The target was a DAGKc domain-containing protein from an Oscillospiraceae bacterium.

Target sequence: MLVYAIFCNIFNKIPLIKQKIHRKIGEKELRIMVFIVGGKSSRNGAERLFGSVFPKLDYIISENFAVINDPNTAVIVEDGADAEIKSALCVIADGDGGFCAFPDGIPLITCGVNPKSTVSFTSRSENGITLSLNRAIHTKNGITEPLEYPVKYLRGFSEFDYMAAFAASLLQ

Starting antibody Fv, with heavy chain (HC) and light chain (LC) each numbered sequentially: VH: EVQLLESGGGLVQPGGSLRLSCAASGLTVRRYKLTWVRQAPGKGLEWVSGINPPLDEIYYADSVKGRFTISRDNSKNTLYLQMNSLRAEDTAVYYCAKLPGPFSRRAYWGQGTLVTVSS VL: DIQMTQSPSSLSASVGDRVTITCRSSQGIFNYLAWYQQKPEKAPQSLIYAASNLQSGVPSRFSGSGSGTDFTLTISNLQPEDFATYYCQQAMYGSYTFGGGTKVEIK

In silico complex, binder last:
Amino acid sequence: MLVYAIFCNIFNKIPLIKQKIHRKIGEKELRIMVFIVGGKSSRNGAERLFGSVFPKLDYIISENFAVINDPNTAVIVEDGADAEIKSALCVIADGDGGFCAFPDGIPLITCGVNPKSTVSFTSRSENGITLSLNRAIHTKNGITEPLEYPVKYLRGFSEFDYMAAFAASLLQ
Amino acid sequence: EVQLLESGGGLVQPGGSLRLSCAASGLTVRRYKLTWVRQAPGKGLEWVSGINPPLDEIYYADSVKGRFTISRDNSKNTLYLQMNSLRAEDTAVYYCAKLPGPFSRRAYWGQGTLVTVSS
Amino acid sequence: DIQMTQSPSSLSASVGDRVTITCRSSQGIFNYLAWYQQKPEKAPQSLIYAASNLQSGVPSRFSGSGSGTDFTLTISNLQPEDFATYYCQQAMYGSYTFGGGTKVEIK
Repeated sequence: MLVYAIFCNIFNKIPLIKQKIHRKIGEKELRIMVFIVGGKSSRNGAERLFGSVFPKLDYIISENFAVINDPNTAVIVEDGADAEIKSALCVIADGDGGFCAFPDGIPLITCGVNPKSTVSFTSRSENGITLSLNRAIHTKNGITEPLEYPVKYLRGFSEFDYMAAFAASLLQ
Repeated sequence: EVQLLESGGGLVQPGGSLRLSCAASGLTVRRYKLTWVRQAPGKGLEWVSGINPPLDEIYYADSVKGRFTISRDNSKNTLYLQMNSLRAEDTAVYYCAKLPGPFSRRAYWGQGTLVTVSS
Repeated sequence: DIQMTQSPSSLSASVGDRVTITCRSSQGIFNYLAWYQQKPEKAPQSLIYAASNLQSGVPSRFSGSGSGTDFTLTISNLQPEDFATYYCQQAMYGSYTFGGGTKVEIK
């Protein structure tokens, strides 16, 4: 099956980014793609935690705008991002933040300082952060139950970067 | 472009009621935490109430609890503040706002609507 | 809930001065603090988010610092347009409380 994720901002004169994602039909353990909208390659973000604090995973970044239509892609929406989400596995977003409208029926994983969010943190020091999954989430491998997950805290990252990367890692 | 447009202010007697409206465009009230902030003449800013979309968490300042009710109508993309049992100290310009959160930087303010509570 | 104590309540300064405004929260709020400027009869304008990050278009003579409970707004090389009232606001808890304000007046 050929799966497409397309970045487009025709009306704002921002460079168009088009990227095809190819997956073979019949693979037993397709990896979930992570799409980060509003991320910047010149700054620290959730993507830089993959392959270090969290396991390596496949991701794509769009700095300003994206059109996402892939039921196997988890979408991380950064602050100020502009995305059109037609279908996705889920949306990972700030519990207090703004993001583009998307169709009802796409699961929302909220990241926030409030423990009513799907993901939060319970402690943070200069060298560590304890992340918390506060309610069960559905993954391709079943239900992941609530848990706490202490990790080292690298300078220059936000708590949102950690919570979003954690959520994306849990979906793998 | 984001716009927040307040309406419903006016003159009311103590003990009366008013309902303020905030019509939003360029953002969806279902997805953003929106708040009411007021400022009495010659005074500072006072946060009044907010509604947070993920679980519709609702917050009130102690000064208005039990008298004011925040709500929203997603189909009209509008935020409301029902103000009951109004007192002279509720006299203020009332702003509808999206404020910076822990992880969001953008702020949007309406123009404000004046509520005067006087006999 | 969280009380935000801002000082001084007013100050007088000359163009070119360096002014410092402080804000103290009653509880730890990490760096989740915003600063605003308000001119008479206008809505407030956001200056700083997350204690130290300038909003787009804000002059570099504004800076913020602090974490936990103690925060500072500094205006270096004060300009005529900087005479205004400044507010801090905690952005951690859902009841986003404001400080009492600091009026910066021309000497």

All structures and outcomes described here came from computational prediction rather than measurement, and may not reflect real binding.

With the starting design as the reference, HC R30K + HC P100L + LC M92G lowered predicted affinity for the target. HC K30, in CDR-H1, kept the salt bridge that arginine had made with target D104. HC position 100 made no lasting contact as either proline or leucine, and LC position 92 only grazed target V113 before and after. HC R105, however, now lay close to target R43. That repulsion may have contributed, as may altered loop flexibility from removing a proline and adding a glycine, but no single mutation could be blamed.

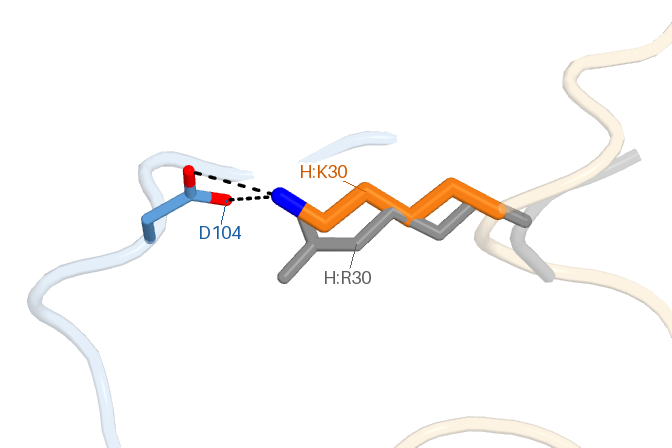
HC R30K beside target D104, with the old side chain in gray, the new one in orange and target residues in blue. Here and below, any dashes link polar atoms that lie close in one sampled model; a bond that most other predictions lack is treated as absent in the text.

HC E57W + HC Y59F + HC R105V, compared with the reference, was predicted to reduce affinity sharply. In CDR-H2, HC E57 and Y59 had both hydrogen-bonded to target N114, and E57 had also formed a salt bridge with target K116. In CDR-H3, HC R105 had made a backbone hydrogen bond to target D79. The model could not place the mutant reliably, so there were no new contacts to read. Trading three polar side chains for hydrophobic ones, including a bulky tryptophan, probably suited these polar target loops poorly.

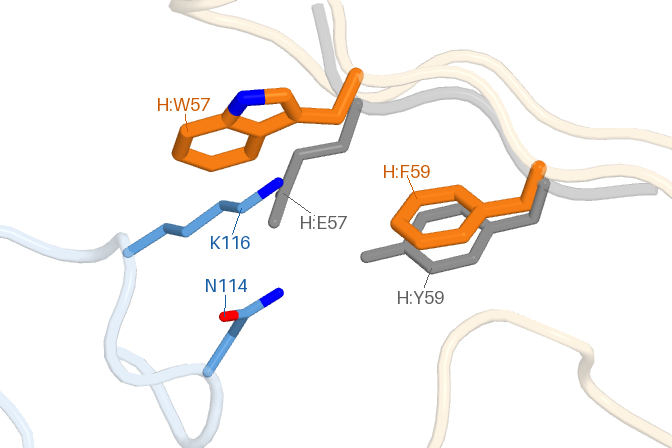
HC E57W + HC Y59F overlaid on the reference pose, near target N114 and K116.

The HC P102I + HC F103M + LC F30H mutant was expected to bind the target far worse. HC P102 had rested on target V113, while HC F103 had nestled among target D94, V113 and the helical residues E159, F160 and M163. LC F30, in CDR-L1, had lain against target F121. No dependable binding mode emerged. Three nonpolar contacts had changed together, and I suspect that a flexible methionine and a more polar histidine were poor substitutes for the phenyl rings.

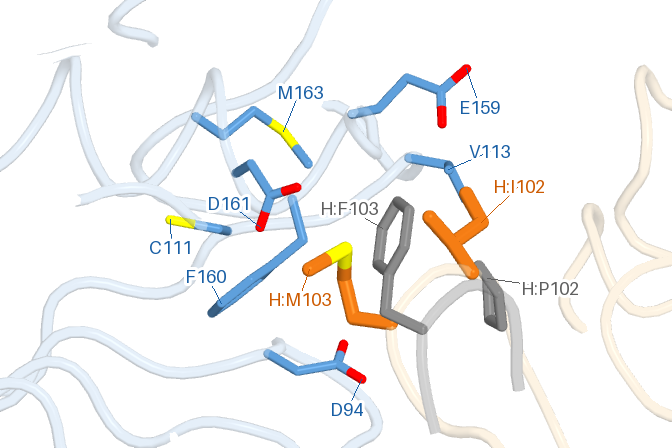
HC F103M + HC P102I overlaid on the reference pose, with target residues including V113, E159, F160 and M163.

After HC N52K + HC F103Y + LC Y32R, the computed affinity was much lower. HC N52 had hydrogen-bonded to target D96, and LC Y32 had both leaned on target V113 and hydrogen-bonded to E159. Positive charges might seem good partners for those acids, yet the mutant had no convincing pose. The long lysine and arginine may not have fitted, or the added hydroxyl at HC 103 may have lacked room. These possibilities could not be separated.

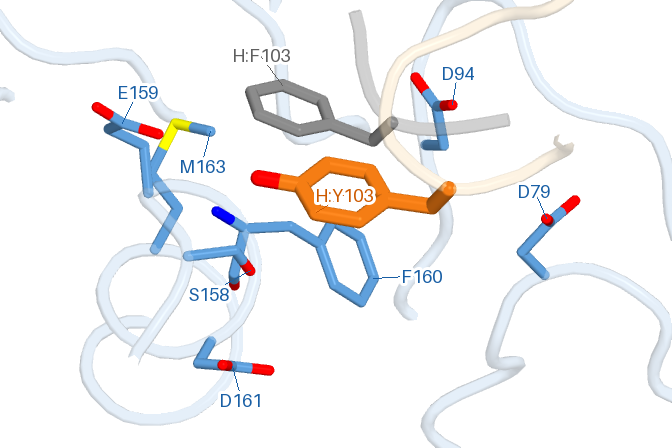
HC F103Y overlaid on the reference pose, with target residues including D94, E159, F160 and M163.

Relative to the reference, LC M92R made the antibody a far poorer binder in the prediction. The methionine, in CDR-L3, had only brushed target V113, yet with arginine there the model no longer settled on a pose. So marginal a contact did not explain so large an effect.

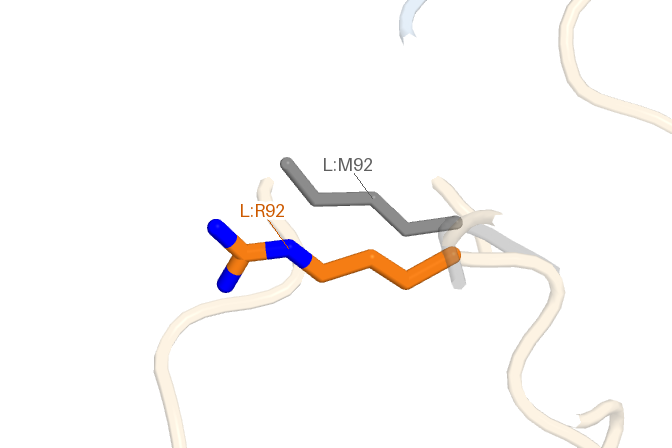
LC M92R overlaid on the reference pose, with no target residue near enough to be drawn.

Against the same baseline, HC F103D greatly lowered modelled affinity. This mutation tested the CDR-H3 phenylalanine alone, and no reliable complex remained. Aspartate removed the ring that had packed against target V113, F160 and M163, and offered a negative charge to a site flanked by target D94 and E159. Lost hydrophobic burial and charge repulsion were both plausible causes.

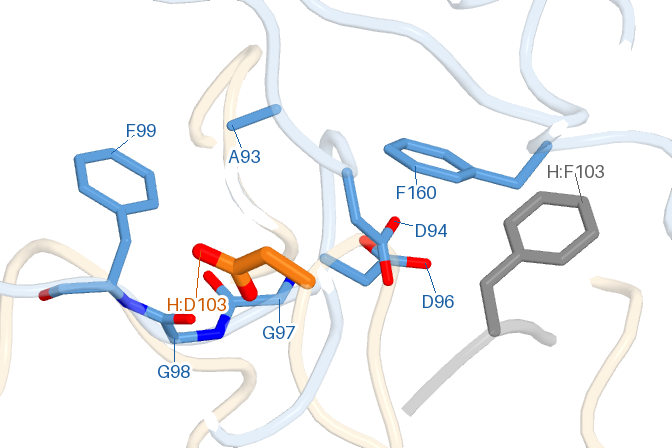
HC F103D overlaid on the reference pose, with target residues including D94, D96 and F160.

HC R30K + HC R31N + LC M92R was predicted to enhance affinity greatly over the reference. HC K30 retained the salt bridge to target D104, and LC R92 still hardly reached target V113. Whereas HC R31 had lain across target F99 and F102, the asparagine packed on F99, paired backbone to backbone with it, and hydrogen-bonded to the main chain of F99 and C100. Nearby, HC K33 gained a backbone hydrogen bond with target G97, HC Y32 met F99 and HC K98 met G97, although HC N52 and LC Y96 lost their bonds to target D96.

A shorter side chain at HC 31 may have let CDR-H1 approach this glycine-rich target loop, whose backbone is little shielded by side chains. HC R31N was never tested alone, though, and LC M92R, so damaging by itself, evidently depended on context. All three mutations were carried into the new reference.

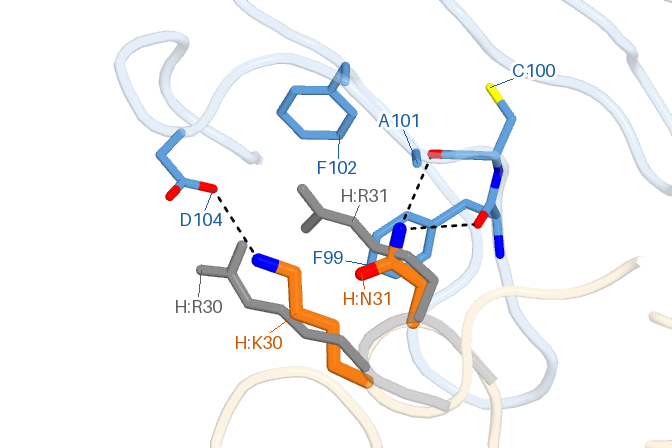
HC R31N + HC R30K beside target F99, C100, A101, F102 and D104.

The HC E57S + HC P102L + LC F30M mutant was expected to bind much worse than this reference. HC E57 had engaged target N114 and K116, HC P102 had sat against target D96 and V113, and LC F30 had covered target F121 and R124. The mutant's placement was too uncertain to interpret. Losing the proline may have loosened the CDR-H3 tip beside HC F103, but the other two mutations also altered contact residues.

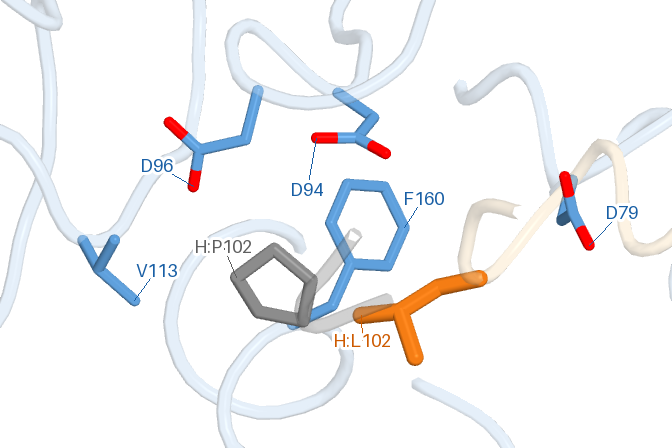
HC P102L overlaid on the reference pose, with target residues including D96, V113 and F160.

After HC P54I, the predicted affinity was higher. The CDR-H2 proline had touched target L108 and T110 on a strand, whereas isoleucine packed against G95 and F99 in the glycine-rich loop. The hydrogen bonds shifted with it. HC N31 now paired with the backbone of target G98 instead of F99, HC K33 paired with that of D96, and HC N52 bonded to that of G95. The branched hydrophobic side chain seemingly seated this loop better, enough to outweigh losing HC N31's packing on F99 and the salt bridge from HC K30 to target D104. HC P54I joined the reference.

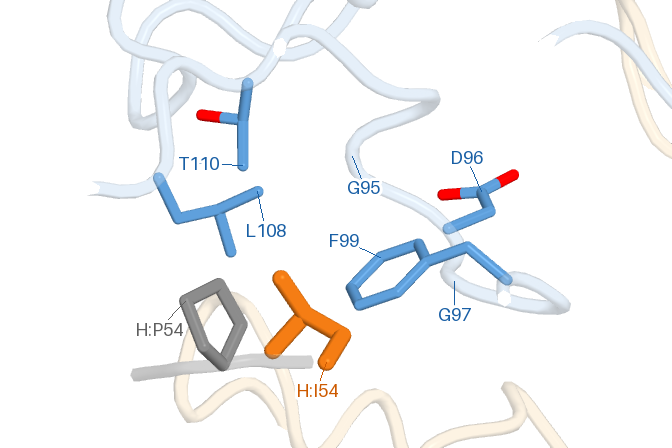
HC P54I among target residues including G95, F99, L108 and T110.

Relative to the updated reference, HC N31T + HC L55P + HC R105H gave a poorer predicted binder. HC T31 kept the backbone bond with target G98 and added contacts to F99 and A101. But HC L55 had spanned target G95, N114 and K116, and proline only skimmed K116, while HC N52 and I54 also lost hold of G95. HC H105 still hydrogen-bonded to target D79 but lacked arginine's salt bridge to it. These losses probably outweighed the gains, which included new packing by HC P53 and a restored salt bridge from HC K30 to target D104.

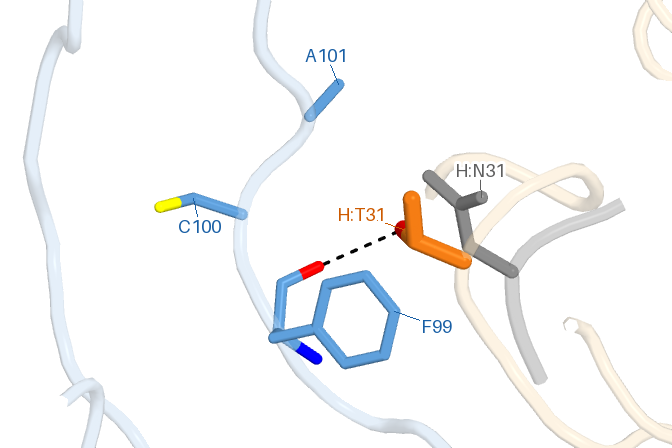
HC N31T beside target F99, C100 and A101.

With the reference as the baseline, HC P102R lowered computed affinity. The arginine kept proline's contact with target V113 and added a salt bridge to target D96, and HC K30 regained target D104. Meanwhile LC Y96 lost its hydrogen bond to D96, so arginine may merely have displaced an existing partner. The contacts alone did not explain the decline. Proline's rigidity may have mattered more than added charge pairing, which would fit the isoleucine and leucine mutants too.

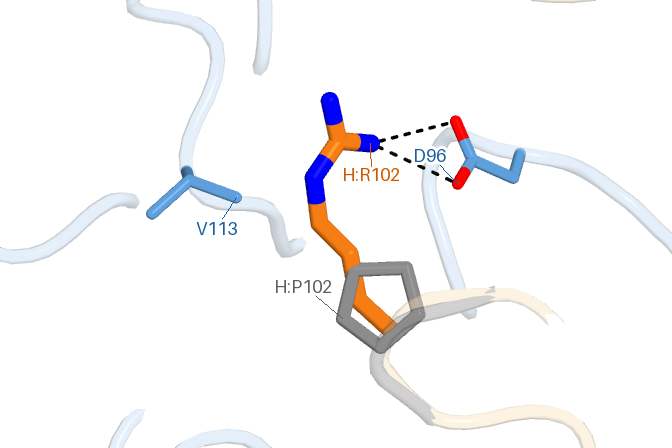
HC P102R beside target D96 and V113.

HC E57S + LC F30L + LC R92E, compared with the reference, was predicted to roughly preserve affinity. HC S57 gave up the bond to target N114 and the salt bridge to K116, but hydrogen-bonded to K116. LC L30 kept target F121 and lost R124, and LC E92 remained at the fringe of target V113. New packing by LC Y93 on V113 and N114 may have compensated. Neither HC E57 nor LC F30 was therefore indispensable in this setting. The reference stayed unchanged.

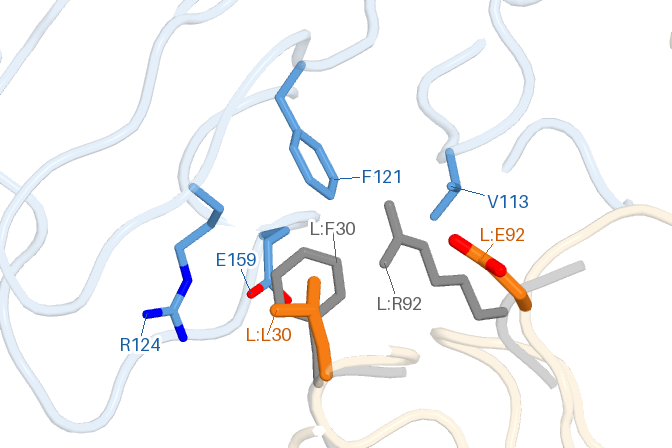
LC F30L + LC R92E near target V113, F121, R124 and E159.

The HC I54V + HC L55V + HC S104R mutant bound the target worse in the model. HC V54 still touched target G95 and F99, while HC V55 kept G95 and K116 but no longer reached N114. HC S104 had scarcely met target D79 and D94. Arginine packed on both, formed a salt bridge with D94 and bonded to the backbone of target V77 and E78, although neighboring HC F103 lost target G112. Looser packing by the valines, or a disturbed CDR-H3 tip, may have cost more than the arginine supplied.

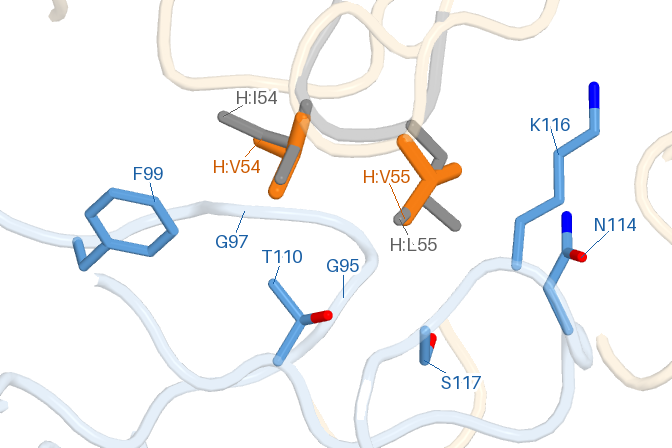
HC I54V + HC L55V with target residues including G95, F99, N114 and K116.

After HC L55A, the expected affinity was far lower. Alanine maintained none of leucine's contacts with target G95, N114 and K116, and the pose shifted. HC N31 and K33 lost their backbone bonds with target G98 and D96. Leucine thus appeared to brace the antibody between two target loops, in keeping with the poorer predictions for the mutants carrying proline or valine there.

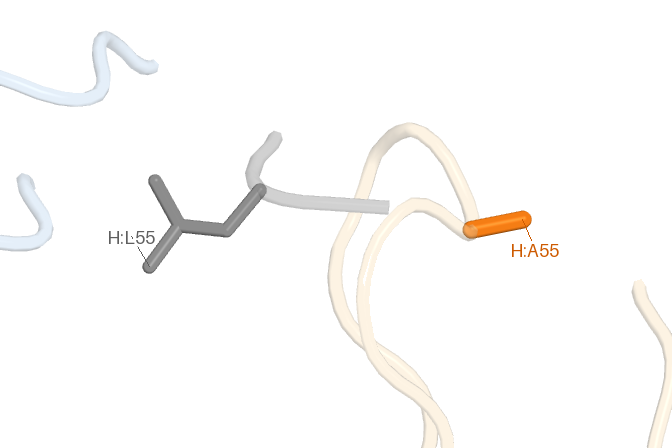
HC L55A with the reference antibody overlaid on the new pose, and no target residue near enough to be drawn.

The best design overall was HC R30K + HC R31N + HC P54I + LC M92R, which had a confidently modelled interface and was predicted to bind far better than the start.

Final sequence: VH: EVQLLESGGGLVQPGGSLRLSCAASGLTVKNYKLTWVRQAPGKGLEWVSGINPILDEIYYADSVKGRFTISRDNSKNTLYLQMNSLRAEDTAVYYCAKLPGPFSRRAYWGQGTLVTVSS VL: DIQMTQSPSSLSASVGDRVTITCRSSQGIFNYLAWYQQKPEKAPQSLIYAASNLQSGVPSRFSGSGSGTDFTLTISNLQPEDFATYYCQQARYGSYTFGGGTKVEIK

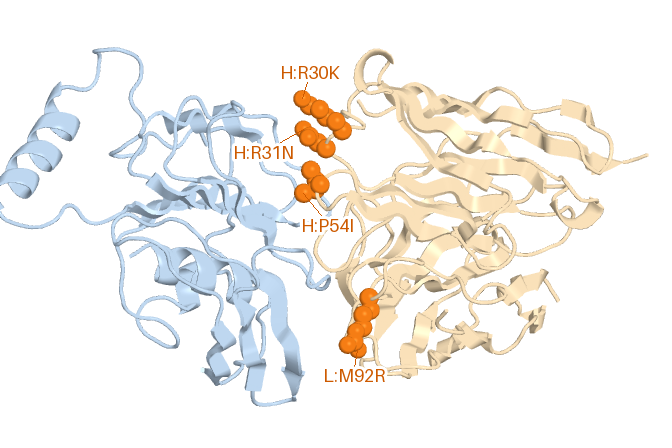
The whole final complex, with the target in pale blue, the antibody in pale orange and side chains that differ from the start as orange spheres.

Taken together, the predictions favored a binder that lay close along the target's G95 to F99 loop. That meant backbone hydrogen bonds from HC 31 and 33, probably helped by a small polar residue at HC 31, with isoleucine at HC 54 and leucine at HC 55 providing packing. They also favored phenylalanine at HC 103 against target V113, F160 and M163, with proline before it. HC N52 and LC Y96 at target D96, LC Y32 at E159 and HC R105 at D79 supplied polar support, though none was tested alone. HC 57 accepted a small polar residue and LC 30 a leucine, while LC 92 depended on context. The predictions argued against shortening HC 55, putting an acid at HC 103, replacing HC P102, or adding arginine to CDR-H3 simply because a target acid was within reach.